# Substitutions in a nanobody against ClpS

The target is ClpS from Mesorhizobium, an adapter protein that delivers substrates to the ATP-dependent Clp protease.

Target sequence: MPPETVTKPRVKVKPKTERPKLHKVILVNDDFTPREFVVMVLRAEFRLTDDQAYRVMITAHQKGVCVVSVYPKDVAETKATRATDAGKAAGFPLMFTTEPET

The binder is a 122-residue nanobody that starts as: QVQLVESGGGLVQPGGSLRLSCAASGFTFPILSMGWYRQAPGKQRELVARFITEDITMYADSVKGRFTISGDNAKNTVYLQMNSLKPEDTAVYYCNARARISGSSYEAYDYWGQGTQVTVSS

In silico complex, binder last:
Amino acid sequence: MPPETVTKPRVKVKPKTERPKLHKVILVNDDFTPREFVVMVLRAEFRLTDDQAYRVMITAHQKGVCVVSVYPKDVAETKATRATDAGKAAGFPLMFTTEPET
Amino acid sequence: QVQLVESGGGLVQPGGSLRLSCAASGFTFPILSMGWYRQAPGKQRELVARFITEDITMYADSVKGRFTISGDNAKNTVYLQMNSLKPEDTAVYYCNARARISGSSYEAYDYWGQGTQVTVSS
Repeated sequence: MPPETVTKPRVKVKPKTERPKLHKVILVNDDFTPREFVVMVLRAEFRLTDDQAYRVMITAHQKGVCVVSVYPKDVAETKATRATDAGKAAGFPLMFTTEPET
Repeated sequence: QVQLVESGGGLVQPGGSLRLSCAASGFTFPILSMGWYRQAPGKQRELVARFITEDITMYADSVKGRFTISGDNAKNTVYLQMNSLKPEDTAVYYCNARARISGSSYEAYDYWGQGTQVTVSS
């Protein structure tokens, strides 16, 4: 008795928009970088307002670290590197790190 | 060879203005920042201003509001506009470039010009 049917699996194309994996940029407190300079870097690289930059700087001072903003991995790493290099350019130990958002 | 060439120094009356220029050449490494320091006789050399980017600059408190640093990153050139000059601004002004030397190292080194005299006197 021949097989009644040979069914090909239907190729199913799922339209899917992949969201980029996000990473936090984190300001790490240090006791040597002047507060005014930290605020300036936060505004210049991360486009924070004066109020946002001041709050991030104070939080890092109080808690040891503060999340600055969230970006796709490559962007977060580039911005963290640029911001850390701005500290080096000025002779300060300013540090920004990245980690996955969750 | 690495070279920093300063210009624009001179003698000026109190309240006057001067514009210093510094051009860097011969660097085979990226320049991270450029700036101006000054040293009066018997005093330690002090930072006057540093240009990192158009949005990231540094000034000594004694010159804020009177001096403006600017730069052209494409030309490795920095300028110091000095307005409302005072006798206490009298010093030798040195151009500084902070640059990375090695591709595998994150160390930065300071390079210095020969200096230009600024004298503010009645």

The site on ClpS spans two helical stretches, one bearing E36, F37, M40, V41 and A44 and the other D85, A86, K88, A89 and A90, plus loop residues G91 and F92. Numbering is sequential along each chain and follows no antibody scheme.

Every structure and outcome here is a model's prediction, with no laboratory measurement behind it. Each mutant is built on and compared with the template, the best design so far. Substitutions are always in the binder.

## 1. I52->Y and T53->S

In CDR2, I52 lies against the target's F37, A86, A89 and A90, while T53 makes no lasting contact. The mutant ranks far lower, and the model cannot place it with confidence. A tyrosine ring may be too bulky for this patch, though the two substitutions cannot be separated.

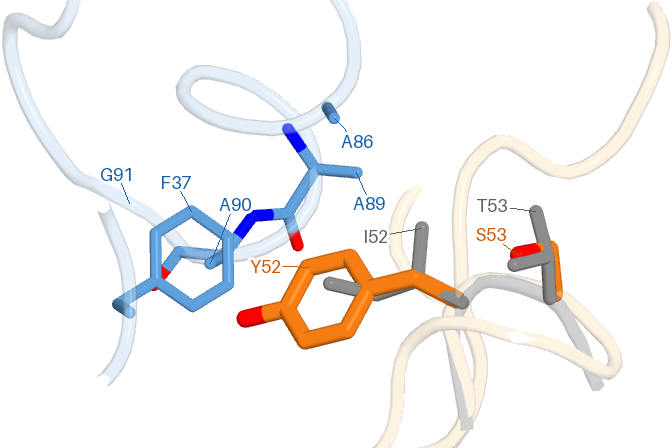
I52->Y and T53->S overlaid on the template's pose near target F37, A86, A89, A90 and G91, with old side chains gray, new ones orange and target residues blue. In every panel, a dashed line is a polar contact in that particular model; only those that persist from model to model count as bonds in the text.

## 2. R50->Q and D55->S

Also in CDR2, R50 grazes the target's A89 and A90, and D55 rests on its A44. This pair underperforms badly in silico, leaving no reliable pose. Both substitutions remove a charge, but the modest original contacts do not explain so large a drop.

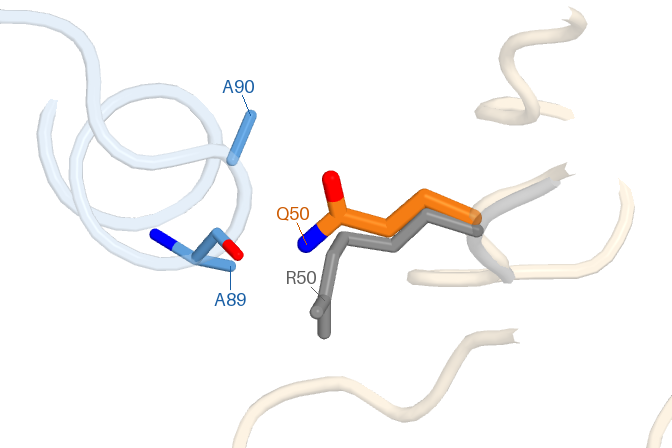
R50->Q overlaid on the template's pose beside target A89 and A90.

## 3. L32->M and D55->S

L32 in CDR1 sits against the target's K88 and A89, and D55 against its A44. By the model, this mutant is more likely to bind, and it becomes the template. M32 keeps the leucine's partners, while S55 only brushes target M40 and A44. Serine is tolerated here, which casts suspicion on R50->Q in mutant 2, unless M32 is masking a cost.

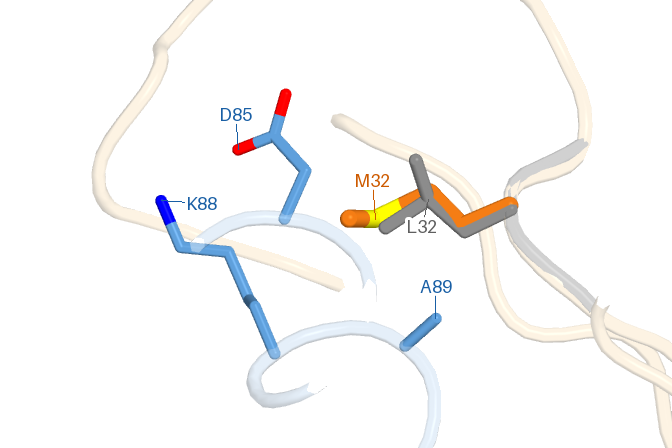
L32->M with target D85, K88 and A89.

## 4. R98->L

R98 in CDR3 leans on the target's A89, and in the starting design it hydrogen-bonds to the backbone of A89 and A90. The substitution is predicted to be very harmful, and no trustworthy pose emerges. Leucine is shorter and has no side-chain hydrogen-bond donor, so it probably cannot serve the backbone carbonyls at this helix end.

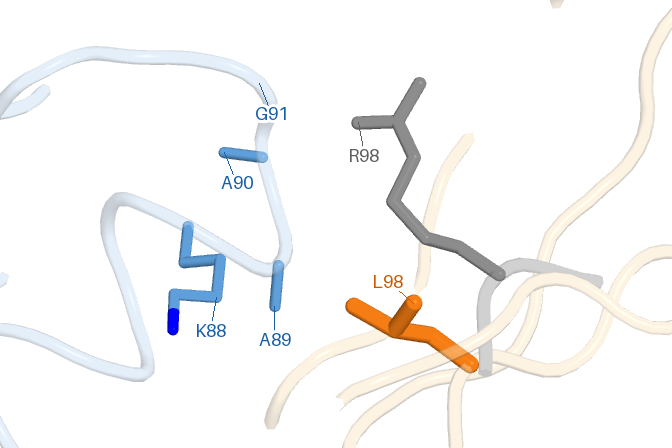
R98->L with target K88, A89, A90 and G91.

## 5. S33->L and I52->M

S33 in CDR1 touches the target's A89 and hydrogen-bonds to its backbone, while I52 covers target F37, A89 and A90. The model rates this mutant much less likely to bind and finds no convincing placement. Losing the serine hydroxyl could be responsible, as could trading a compact, branched isoleucine for a flexible methionine.

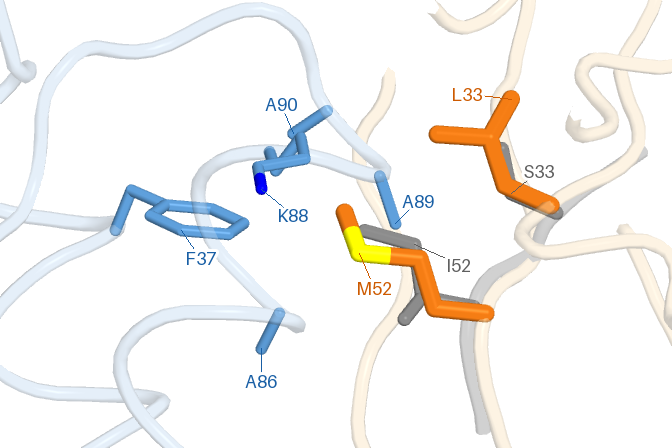
S33->L and I52->M overlaid on the template's pose near target F37, A86, K88, A89 and A90.

## 6. T57->Y

T57 in CDR2 just reaches the target's M40. Tyrosine is predicted to stabilize the complex and joins the template. Y57 lies more fully against M40, and aromatic rings generally pair well with methionine. CDR3 also adjusts, so the benefit may be partly indirect: binder Y106 takes over from S105 in making a backbone hydrogen bond to target K88, and binder A108 settles against that lysine.

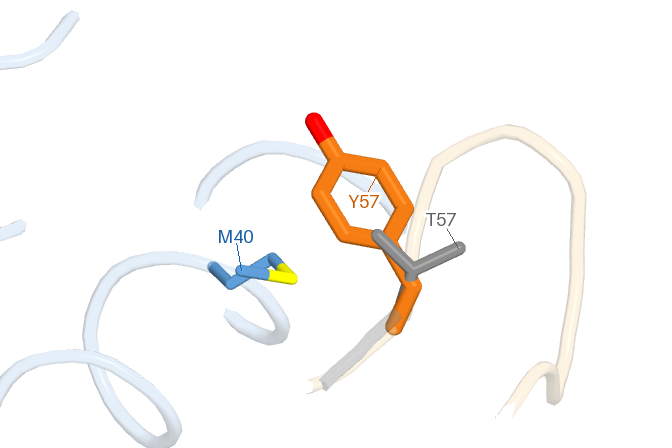
T57->Y with target M40.

## 7. S55->I and I56->L

S55 skims the target's M40 and A44, while its CDR2 neighbor I56 nestles among target F37, M40, V41 and A44. The mutant falls far below the template in rank and has no dependable pose. Leucine may branch in the wrong place for this hydrophobic surface, or isoleucine at 55 may crowd the loop.

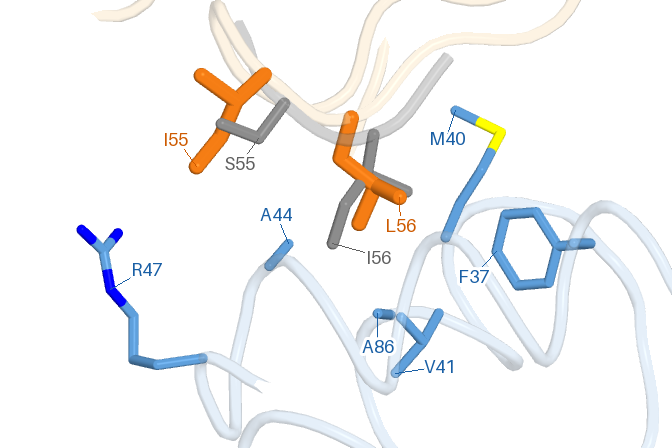
S55->I and I56->L with target F37, M40, V41, A44, R47 and A86.

## 8. R98->N and R100->K

In the current template, R98 touches the target's A89 and hydrogen-bonds to the backbone of A89 and A90. R100, also in CDR3, forms a salt bridge with target D85, close to the like-charged K88. Together the substitutions are predicted to destabilize the complex severely.

N98 only grazes A89, and K100 holds no steady contact. Binder M32 also loses target K88, and binder I52 loses F37 and A90. Arginine's reach and broad hydrogen-bonding head probably matter at one or both positions.

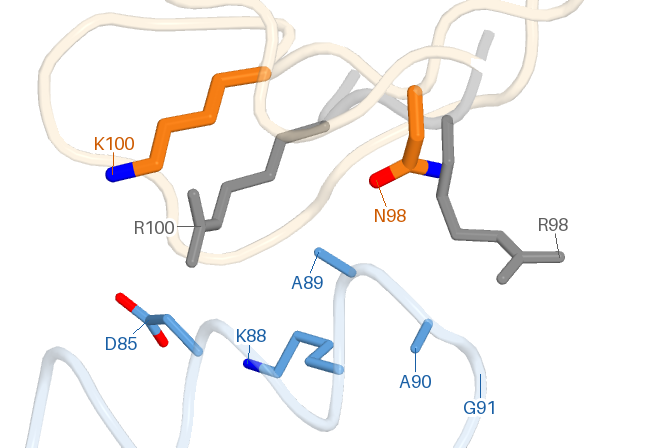
R98->N and R100->K with target D85, K88, A89, A90 and G91.

## 9. M58->F

M58 in CDR2 meets the target's aromatic F37 and F92. Phenylalanine underperforms by a wide margin in silico. It keeps both partners and adds target P34, while binder R50 closes on target A90, so the contacts do not account for the drop. A rigid ring may fit less comfortably than a pliable methionine.

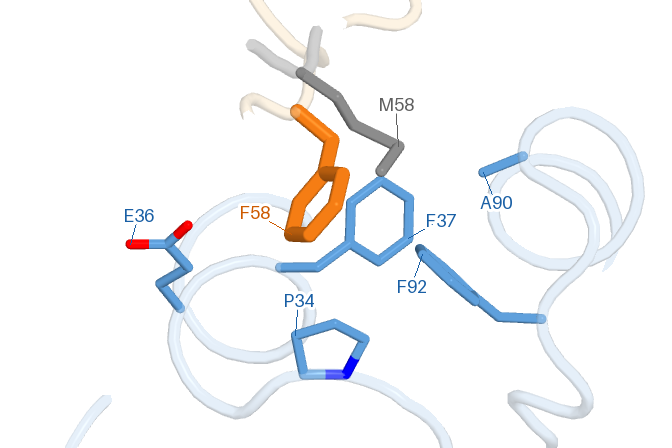
M58->F with target P34, E36, F37, A90 and F92.

## 10. M32->L

M32 lies along the target's K88 and A89, and this substitution restores the starting residue. The mutant ranks much lower. L32 touches the same partners, but binder A108 loses its contact with K88. This single change supports a real role for M32 in mutant 3, perhaps because an unbranched chain lets CDR3 settle against the lysine.

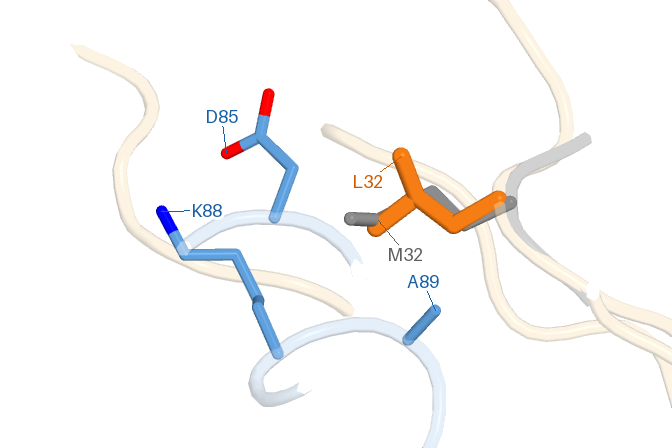
M32->L with target D85, K88 and A89.

## 11. I52->F

I52 spans the target's F37, A89 and A90. Phenylalanine is predicted to be highly harmful, and the binder's placement becomes uncertain. With no second substitution involved, this shows that hydrophobicity alone is not enough at 52. The space probably demands a particular shape.

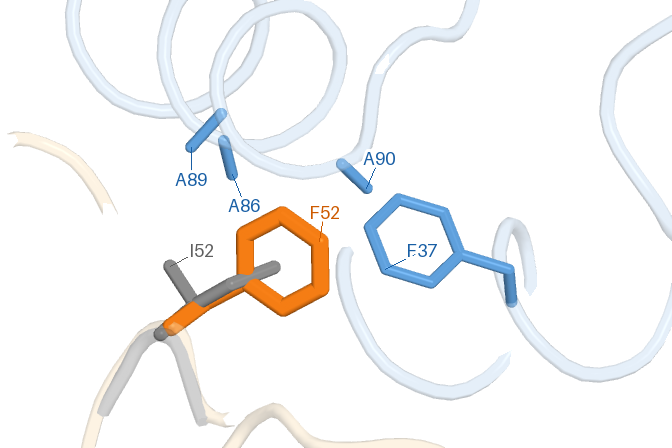
I52->F overlaid on the template's pose near target F37, A86, A89 and A90.

## 12. Y106->D and A108->V

Both CDR3 residues face the target's K88, Y106 through a backbone hydrogen bond and A108 through side-chain packing. The mutant outperforms the template in silico and replaces it. D106 forms a salt bridge with K88, V108 touches the lysine only lightly, and binder M32 shifts from K88 to target D85. An acid plausibly suits a lysine that also has binder R100 nearby, though the gain belongs to the pair.

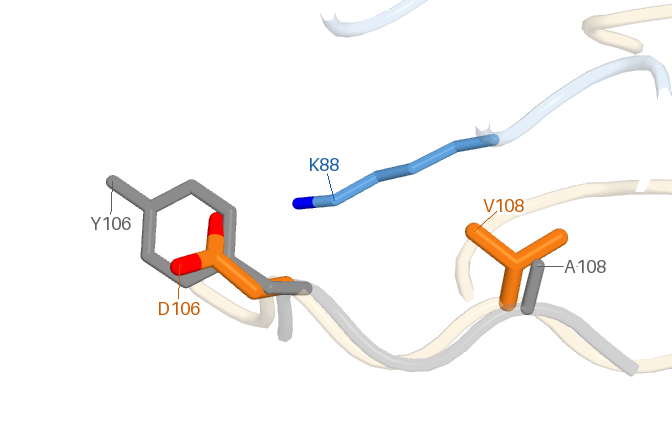
Y106->D and A108->V with target K88.

## 13. I52->N and D106->Y

I52 contacts the target's F37, A89 and A90, and D106 pairs with its K88. By the model, binding becomes far less likely, and no pose is credible. The mutant puts a polar amide on a nonpolar patch and removes the acid, and either could be costly. Earlier templates carried Y106, which makes N52 the likelier cause of the lost pose.

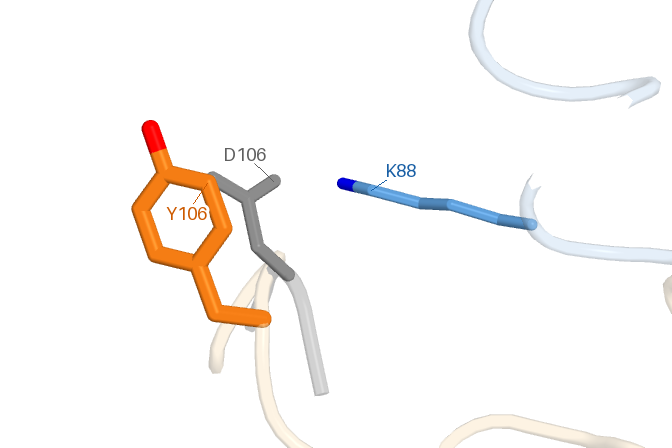
D106->Y overlaid on the template's pose beside target K88.

## 14. S55->G and I56->F

S55 lightly touches the target's M40 and A44, and I56 fits against its F37, M40, V41 and A44. These substitutions are predicted to destabilize the complex greatly. G55 makes no stable contact, and F56 trades F37 for target A86. Binder M58 also leaves F37 and picks up target A90. The ring may disturb the packing around F37, or glycine may loosen the loop.

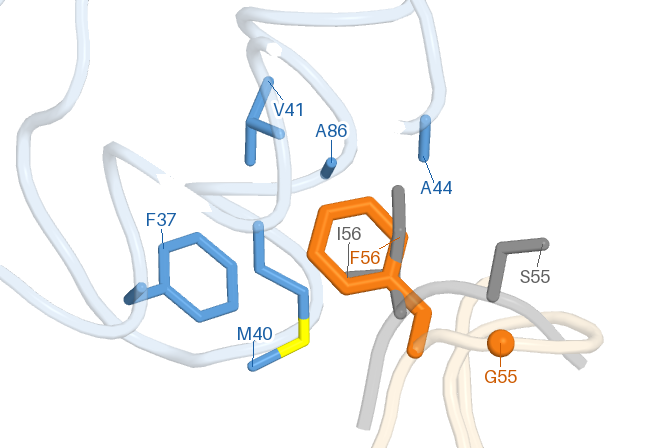
S55->G and I56->F with target F37, M40, V41, A44 and A86.

## 15. I52->V and V108->D

I52 bridges the target's F37, A89 and A90, while V108 brushes its K88. The mutant ranks well below the template, by a large gap. V52 loses F37 and only skims target A86, A89 and A90, as binder R50 moves onto A90 and binder I56 loses target M40.

Binder D108 and R100 lie against K88, but the D106 salt bridge gives way to a backbone hydrogen bond. Valine may underfill its space, or the second acid may disturb the arrangement around the lysine.

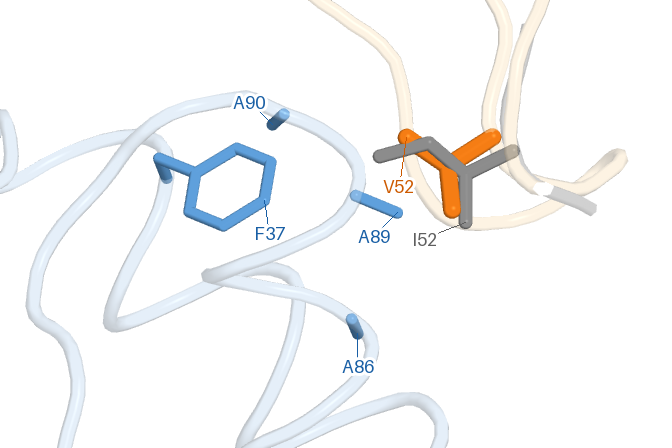
I52->V with target F37, A86, A89 and A90.

## 16. S33->W and I52->K

S33 hydrogen-bonds to the backbone of the target's A89, and I52 rests on its F37, A89 and A90. In silico, the mutant underperforms drastically and yields no settled pose. Tryptophan probably lacks room where serine sat, and lysine would bring a charge onto a nonpolar surface. Either might be enough.

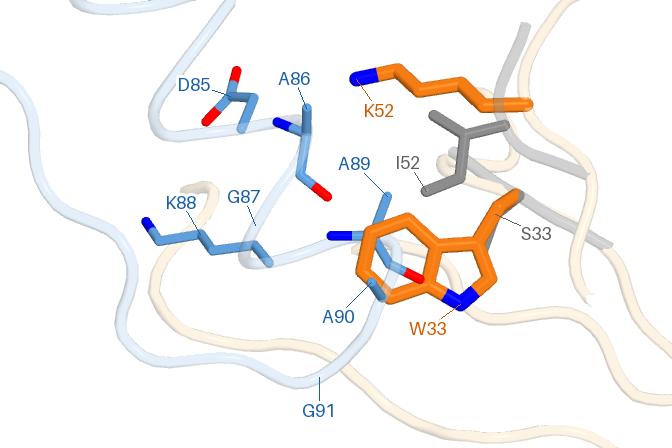
S33->W and I52->K overlaid on the template's pose near target D85, A86, G87, K88, A89, A90 and G91.

## 17. D106->E

D106 makes a salt bridge with the target's K88. Glutamate is predicted to be harmless, ranking about level, and the template keeps aspartate. E106 preserves the bridge, and binder M32 regains contact with K88. The flexible lysine can probably accommodate either length of acid.

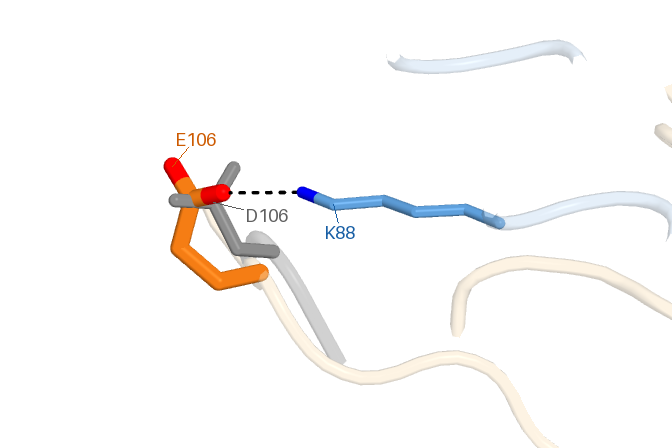
D106->E with target K88.

## 18. I52->S and Y57->W

I52 sits on the target's F37, A89 and A90, while Y57 by now only grazes its M40. The model finds this mutant far less likely to bind and cannot position it reliably. Serine probably leaves the nonpolar patch uncovered, and the effect of tryptophan cannot be judged separately.

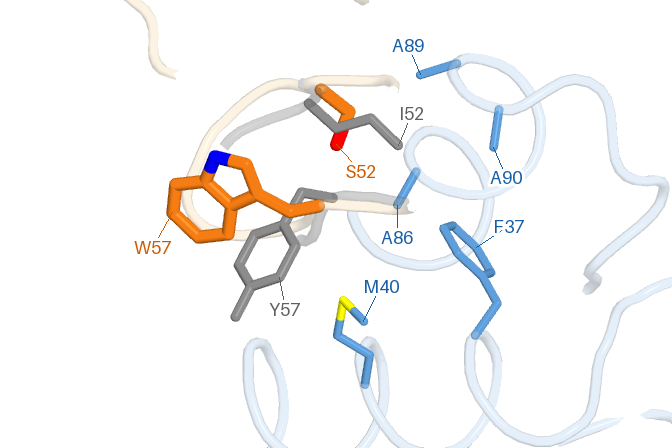
I52->S and Y57->W overlaid on the template's pose near target F37, M40, A86, A89 and A90.

## What this target wants

The best design is mutant 12, which carries L32->M, D55->S, T57->Y, Y106->D and A108->V. It ranks far above the start, and its predicted interface is confident.

Final sequence: QVQLVESGGGLVQPGGSLRLSCAASGFTFPIMSMGWYRQAPGKQRELVARFITESIYMYADSVKGRFTISGDNAKNTVYLQMNSLKPEDTAVYYCNARARISGSSDEVYDYWGQGTQVTVSS

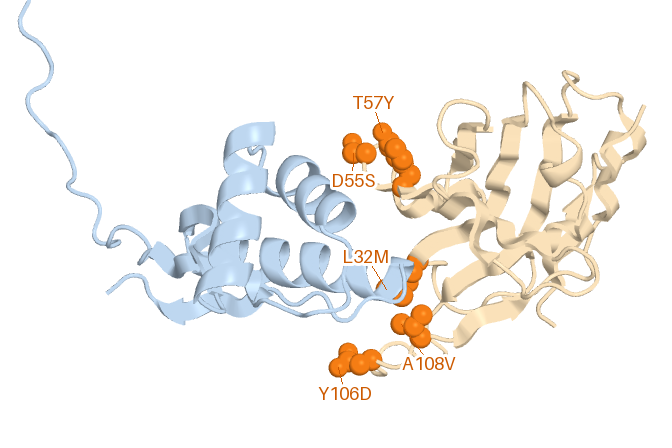
The whole final complex, with the target pale blue, the binder pale orange and side chains that differ from the start as orange spheres.

The predictions favor a closely fitted, nonaromatic hydrophobic core in CDR2. Binder I52 covers target F37, A89 and A90, I56 covers F37, M40, V41 and A44, and M58 meets F37 and F92. Every mutant that alters these positions ranks far lower, although only phenylalanine at 52 and at 58 is tested alone. At the edge, tyrosine at 57 is favored over threonine near target M40, and serine is acceptable at 55.

Around target A89, the model prefers methionine to leucine at binder 32 and retains the small, hydrogen-bonding S33. R98 is worth keeping even though it is not among the final design's main contacts, since replacing it with leucine is predicted to be very harmful. R50 also merits caution, on weaker evidence.

The rim calls for complementary charges: binder K64, in the framework, with target E36, binder R100 with target D85, and either acid at binder 106 with target K88. The predictions argue against rings or polar groups in the core, and against giving up the CDR3 arginines. They also warn against judging a substitution by added contacts, since M58->F touches more of the target and still ranks far lower.